# Nanobody mutations against a histidine phosphatase family protein

Target, a histidine phosphatase family protein: MQQNTQRLILMRHAKAEPAGSAADEIRPLALKGRRQATAAAGMLNELEIVPDTIWCSTALRTKQTLELVNGKLDNPAPVEFRSELYIARVRDLLTMIQELDGVSTLLIVGHEPVMSATAAYLASEQSDQGAYYQARIGVPTASFMVLESQLPWAQWDGKAVDLQMLARPEVQ

Starting nanobody: QVQLVESGGGLVQPRGSLRLSCAASGFTSGILFESWYRQAPGKEREMVSTILLLIGEKNYSDSVKGRFTISRDNAKNTVYLHMNSLKPEDTAVYYCNAYYDDKQPWGQGTQVTVSS

Predicted structure:
């Protein structure tokens, strides 16, 4: 049992319906996105990733992604909806992460570019190089990046955290 | 197999109220979320409201927020759209939709007409 390991999973919401004339916040998942979210949950189960807490943006597409993911996890976790995540930049997200206390494994369901950019910013030289390169250019919908460190959350900063993998659900 | 049947549409005066129902049948496992969409003549179908059944979140488009309420009767497998303070721009065919077992069934629609 690794009692000092902190784990962060950064997930981009699944594929949404195309942008319409209004109401970005309530843009729902497309059918492909619903399938992606279900597949992502299966991947998390196979990896035995068990979040203590889930943070989710207030956009409908992130809430629907979460509904499908958390509903299919072997071990569902409590959810916090955070409106800050809808517009967060990398520095905003880092501040939120650095203030964590009493959490060992956090899943965040949020948006691009901040999910992949935060992963790339945190990634140490010991990180998986394929995951790092993908995070630098952006990730497909419903992808998630797994970051780990023995550092307390308050010390999570540039190049200090191991980006261990990037997972991509593949669906039609 | 899975069927959704809308009802409760009709002709109503401005500032009036209607309750739409969407009854679901033929499913073998739980429905994860249900939504109301509407389509006015010459316009694209738009999402009006959705309910996420596991986490309990309800969502509304800006155009109906504060006037419409989505709810569900789990025993009857029926979702409702309570529409208050209706406006002529709410005139549309209203469709319900669900996500169930990797499928996205749609109802046939119910017409709501708000007189001008």
């Amino acid at each position: 049992m690794q009692q000092n390991t902190q784990r962060l999973i950064l997930m981009r919401h699944a594929k949404a319906e195309p942008a319409g004339s209004a109401a970005d916040e309530i843009r729902p998942l497309a059918l492909k996105g619903r399938r992606q979210a279900t597949a992502a949950a299966g991947m998390l189960n196979e990896l035995e990733i068990v979040p203590d807490t889930i943070w989710c943006s207030t956009a409908l597409r992130t809430k629907q992604t979460l509904e499908l993911v958390n509903g299919k996890l072997d071990n569902p976790a409590p959810v916090e909806f955070r409106s800050e995540l809808y517009i967060a930049r990398v520095r905003d997200l880092l501040t939120m992460i650095q203030e964590l206390d009493g959490v060992s494994t956090l899943l965040i369901v949020g948006h691009e570019p901040v999910m992949s950019a935060t992963a790339a910013y945190l990634a140490s030289e010991q990180s998986d190089q394929g995951a790092y390169y993908q995070a630098r250019i952006g990730v497909p919908t419903a992808s998630f990046m797994v970051l780990e460190s023995q550092l307390p959350w308050a010390q999570w900063d540039g190049k200090a955290v191991d980006l261990q993998m990037l997972a991509r659900p593949e669906v039609q | 197999q899975v069927q959704l049947v809308e009802s409760g549409g009709g002709l109503v005066q401005p500032r009036g109220s209607l309750r739409l129902s969407c009854a679901a049948s033929g499913f073998t496992s739980g429905i994860l979320f249900e939504s109301w969409y509407r389509q006015a003549p010459g316009k694209e179908r738009e999402m009006v409201s959705t309910i996420l059944l596991l986490i309990g979140e309800k969502n509304y488009s800006d155009s109906v927020k504060g006037r419409f309420t989505i709810s569900r009767d789990n025993a009857k497998n029926t979702v409702y759209l309570h529409m208050n303070s209706l406006k002529p721009e709410d005139t549309a065919v209203y469709y319900c939709n669900a996500y169930y077992d990797d499928k996205q069934p749609w109802g046939q629609g119910t017409q709501v007409t708000v007189s001008s």

The site was mostly helical, with target L31, R34, R35 and T38 in one stretch and L60, K63, Q64, E67 and L68 in another. It extended to loop residues E17 and I26 and strand residue F81. Initially, the binder's CDR1 lay against target R34, Q64 and L68, its CDR2 backbone hydrogen-bonded to E67, and its CDR3 reached L31, R34, R35 and L68.

Numbering is sequential along each chain, not by an antibody scheme. Every structure and binding outcome came from prediction, not measurement.

## Trial 1: F33→G

The F33→G variant was dropped, with far worse predicted binding. In CDR1, F33 had rested against target R34, Q64 and L68, whereas the glycine variant had no reliable pose. Removing the hydrophobic side chain may have left a gap or loosened the loop.

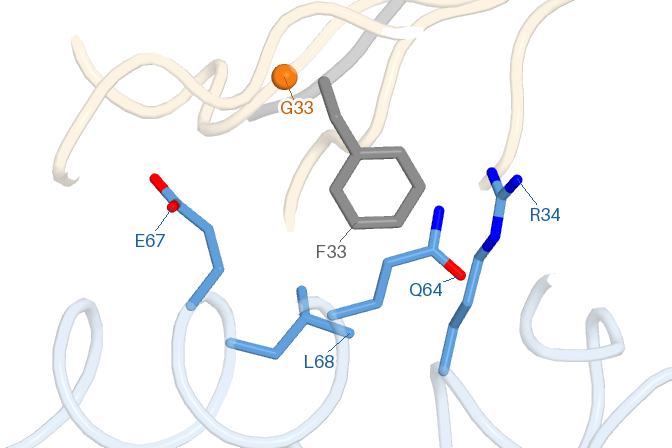
F33→G, with the old side chain in gray, the new residue in orange, and target R34, Q64, E67 and L68 in blue. The close-ups each come from a single predicted structure, whose polar contacts are dashed; only those that persist from model to model count as bonds in the text.

## Trial 2: L32→Y

L32→Y was predicted to enhance affinity and entered the working design. This CDR1 leucine had touched only target L68. Tyrosine also reached E67, G71 and K72 and hydrogen-bonded to the G71 backbone, suggesting that its longer reach helped. Elsewhere, binder Y37 gained a hydrogen bond to target E17, while binder D102 lost its salt bridge with target R35.

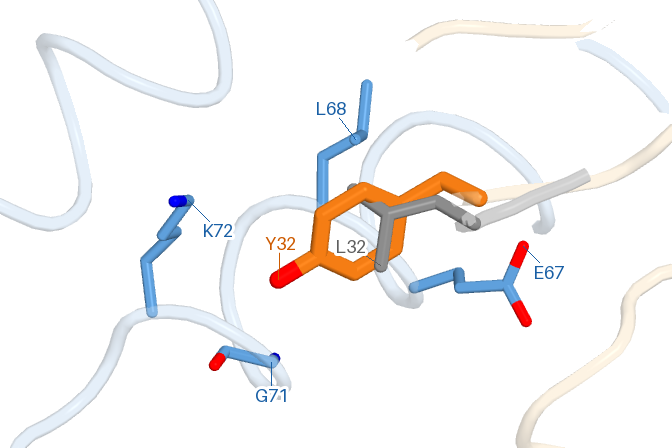
L32→Y beside target E67, L68, G71 and K72.

## Trial 3: F33→Q

Incorporating F33→Q sharply reduced predicted affinity. The ring had contacted target R34, Q64, E67 and L68, but the variant could not be placed confidently. Glutamine retains some bulk, so its polarity may have been the problem.

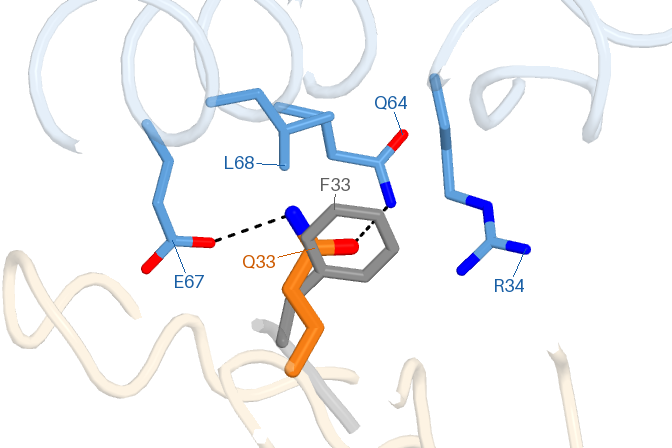
F33→Q beside target R34, Q64, E67 and L68.

## Trial 4: L52→N + E57→L

The verdict on L52→N + E57→L was much weaker predicted binding. In CDR2, L52 had lain against target K63 and E67, while binder E57 touched target F81 and formed a salt bridge with K63. No dependable pose emerged. Losing either the nonpolar contact or the charge pair could have been responsible.

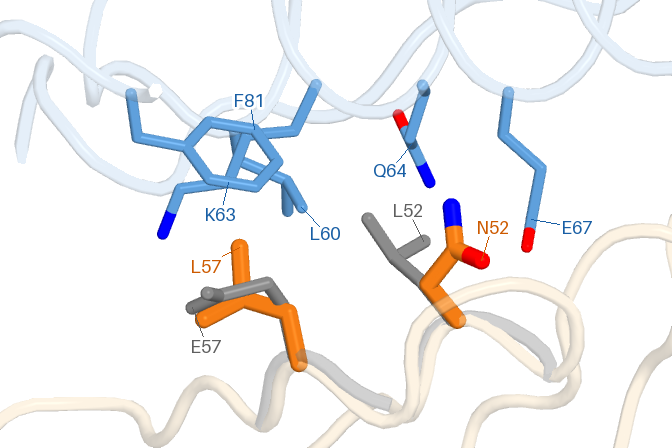
L52→N + E57→L laid onto the earlier pose, with target L60, K63, Q64, E67 and F81.

## Trial 5: D102→S

The D102→S variant brought no clear predicted gain or loss, so D102 stayed in CDR3. Serine kept the backbone hydrogen bond to target R35 but no longer packed against it. With the salt bridge already gone, the acidic side chain apparently added little.

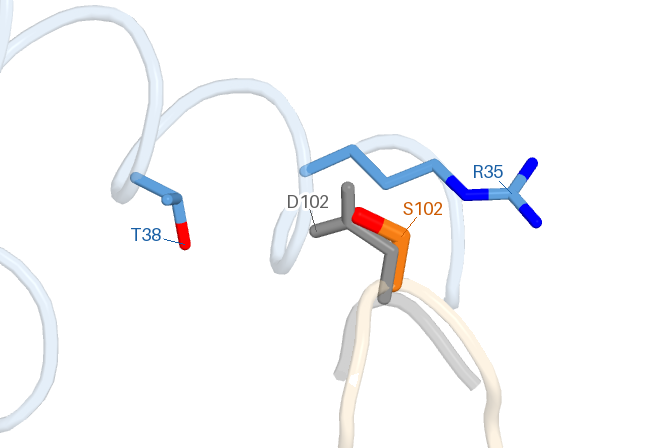
D102→S near target R35 and T38.

## Trial 6: L53→F

L53→F was computed to be affinity-enhancing and joined Y32 in the working design. Both residues hydrogen-bonded to target E67 through the CDR2 backbone, so the contacts did not explain the gain.

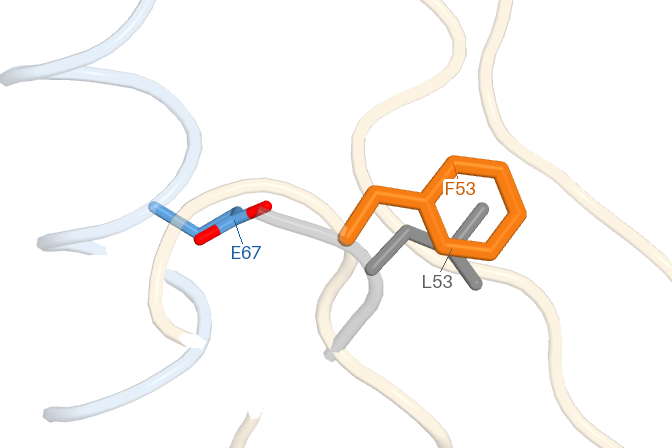
L53→F near target E67.

## Trial 7: F33→R

Introducing F33→R greatly lowered predicted affinity. Phenylalanine's fit against target R34, Q64, E67 and L68 gave way to an uncertain pose. A positive charge may have been hard to accommodate near target R34.

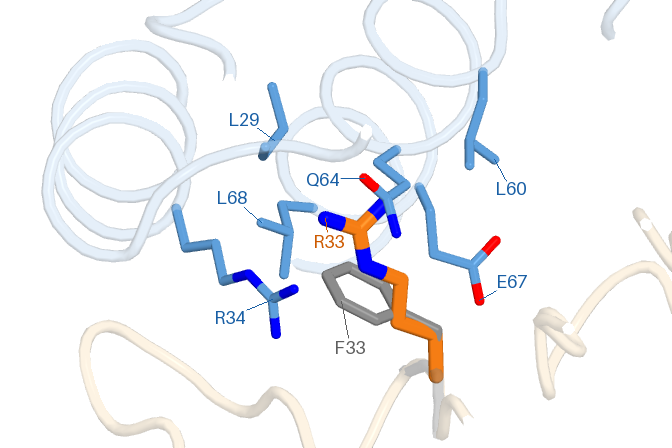
F33→R laid onto the earlier pose, with target residues including R34, Q64, E67 and L68.

## Trial 8: Y32→I + Y99→L

For Y32→I + Y99→L, the computed verdict was far poorer binding. Binder Y32 had covered target E67, L68, G71 and K72, and Y99 in CDR3 had met target L31, R34, R35 and L68. The variant had no trustworthy pose. Both replacements removed a ring and a hydroxyl, and their effects could not be separated.

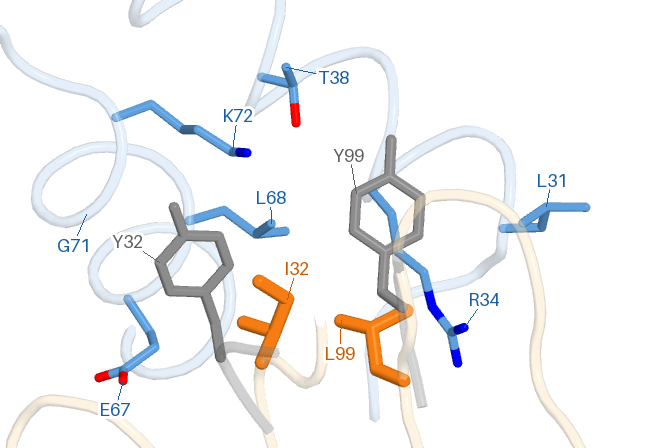
Y32→I + Y99→L with target L31, R34, T38, E67, L68, G71 and K72.

## Trial 9: Y32→K

The Y32→K variant was predicted to bind far worse and was discarded. Lysine retained only target L68, losing E67, G71 and K72. It formed no salt bridge with E67, and a flexible, charged chain was probably a poor substitute for the flat ring.

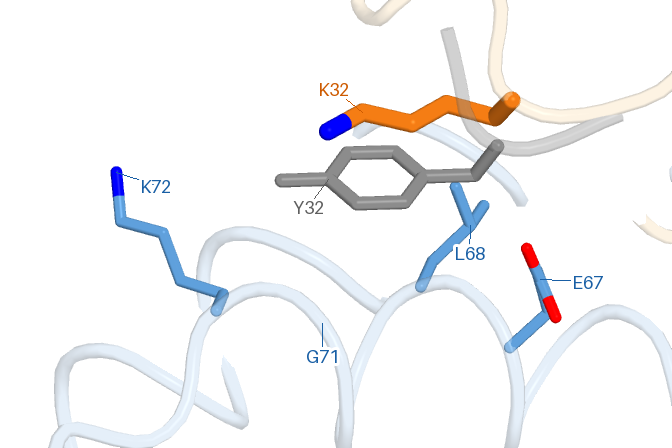
Y32→K beside target E67, L68, G71 and K72.

## Trial 10: Y99→D + Q104→N

Y99→D + Q104→N was modelled as strongly affinity-reducing. Binder D99 formed a salt bridge with target R34 in place of tyrosine's broad packing. Binder N104 settled against target L31 and R34, which Q104 had only grazed. Binder N97 gained a hydrogen bond to R34, while binder D102 lost hold of target R35. The new contacts probably could not replace the ring, though neither mutation was tested alone.

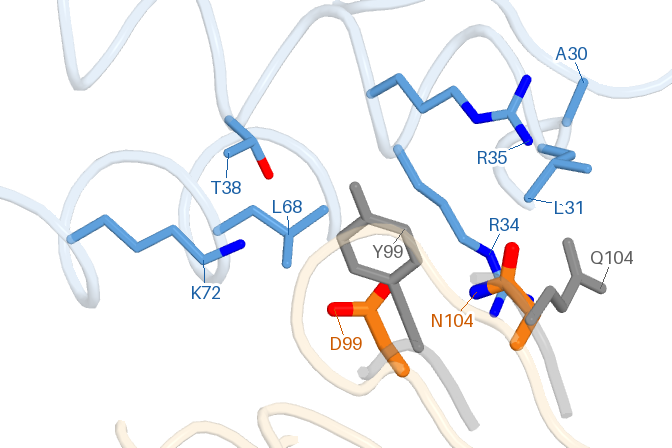
Y99→D + Q104→N with target residues including L31, R34, R35 and L68.

## Trial 11: L54→S

Incorporating L54→S reduced predicted affinity. Serine preserved the CDR2 backbone hydrogen bond to target E67 but lost leucine's packing there, suggesting that the side chain mattered too. Binder Y32 also lost its hydrogen bond to target G71, while binder N97 gained one to target R34.

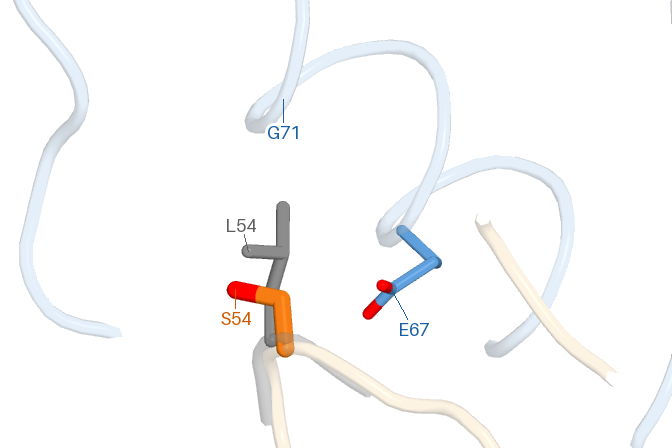
L54→S near target E67 and G71.

## Trial 12: Y99→I

The verdict on Y99→I was a large loss of predicted binding. Isoleucine kept target R34 and L68 but no longer reached L31 or R35, so hydrophobicity alone seemed insufficient. Other contacts shifted too: binder I55 and N97 gained some, while M47, L52 and E57 lost some.

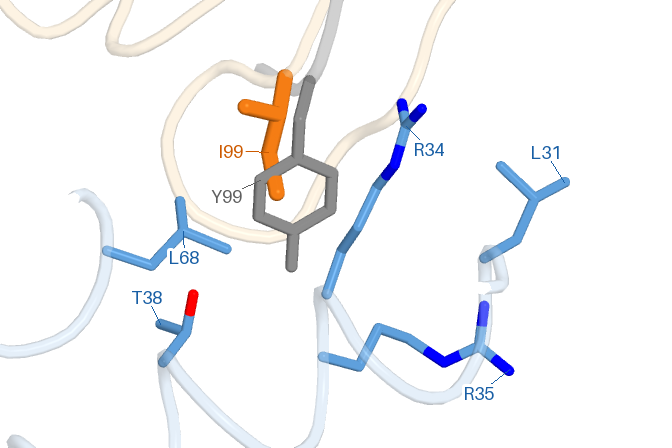
Y99→I with target L31, R34, R35, T38 and L68.

## Trial 13: F33→L + F53→K

The F33→L + F53→K variant was predicted to bind better and became the working design. Unlike the ring it replaced, L33 made no persistent target contact, while K53 kept the backbone hydrogen bond to target E67.

Binder E34 gained a salt bridge with target R34, though it also approached the like-charged E67. Binder Y37 packed against target E17, and binder Y32 lost target G71 and K72. The smaller leucine may have let CDR1 settle differently, but this trial alone could not assign credit.

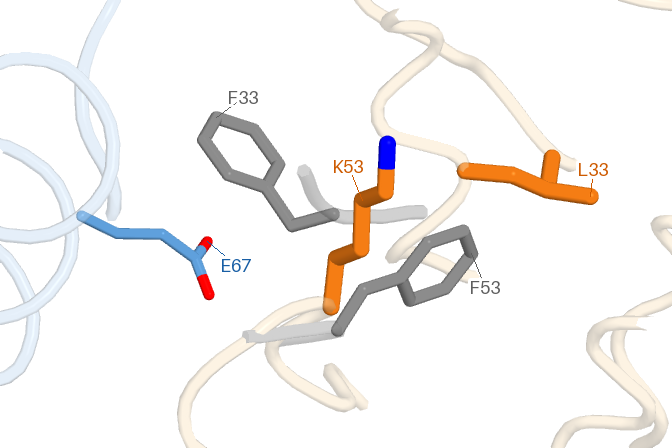
F33→L + F53→K near target E67, with the old binder laid onto the new pose.

## Trial 14: L33→F

The reversion L33→F was predicted to reduce affinity, so leucine stayed. Phenylalanine regained contact with target R34, and binder L52 with target E67. Binder E34 was no longer close to E67, but binder Y37 lost its packing against target E17. With K53 present, leucine was thus favored despite touching less, perhaps through its effect on how neighboring residues sat.

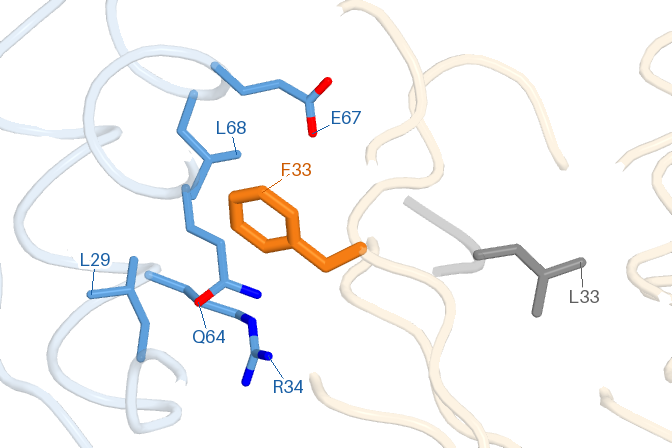
L33→F with target L29, R34, Q64, E67 and L68, the old binder laid onto the new pose.

## Trial 15: Q104→Y

Introducing Q104→Y cut predicted affinity sharply. In CDR3, glutamine had touched target L31, and tyrosine added R34. Binder Y37 and N97 gained hydrogen bonds to R34, and binder N59 met target L60. However, binder Y32 lost target E67 and L68, and Y37 lost its hydrogen bond to target E17. The added bulk may have shifted the binder away from more useful contacts.

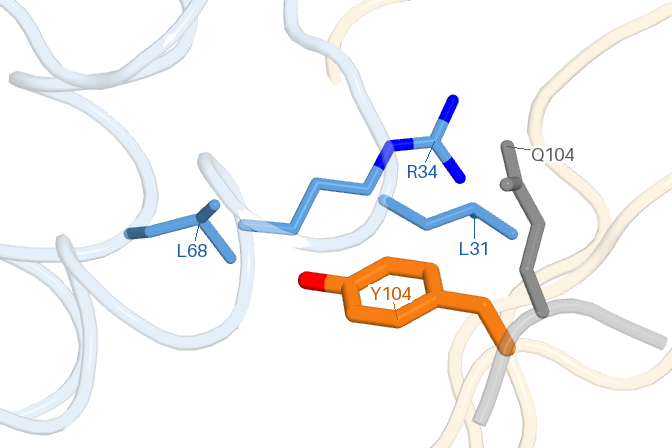
Q104→Y near target L31, R34 and L68.

## L32→Y + F33→L + L53→K

The best design came from trial 13. It had a confidently modelled interface and far better predicted binding than the start.

Final sequence: QVQLVESGGGLVQPRGSLRLSCAASGFTSGIYLESWYRQAPGKEREMVSTILKLIGEKNYSDSVKGRFTISRDNAKNTVYLHMNSLKPEDTAVYYCNAYYDDKQPWGQGTQVTVSS

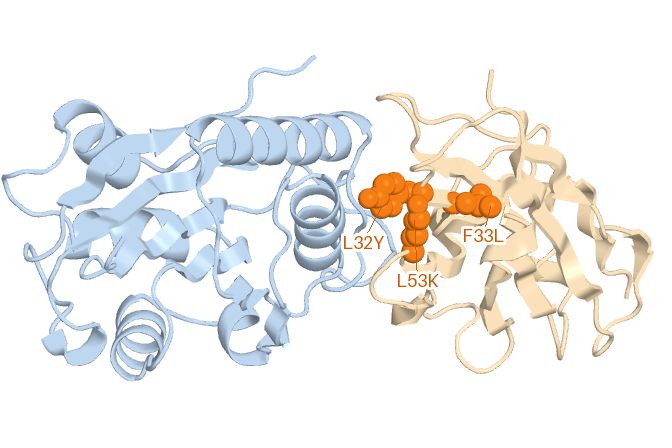
The final complex, with the target pale blue, the binder pale orange, and side chains differing from the start as orange spheres.

## What the target wants

The predictions favored tyrosines at binder positions 32 and 99. In the final model, Y32 covered target E67 and L68, while Y99 lay against L31, R34 and L68 and hydrogen-bonded to T38 and the R34 backbone. Binder position 33 suited a hydrophobic residue, with leucine preferred alongside K53.

Binder residues 53–55 held target E67 through their backbone. Position 53 accepted varied side chains, whereas 54 favored leucine over serine. Binder E34 and E57 paired with target R34 and K63, though neither was tested alone, and binder position 102 tolerated losing its charge.

The predictions argued against glycine, glutamine or arginine at binder position 33, lysine at 32, smaller replacements at 99, tyrosine at 104, and L52→N + E57→L. Extra polar contacts with target R34 did not rescue variants that pulled Y32 off the target or gave up the ring at 99.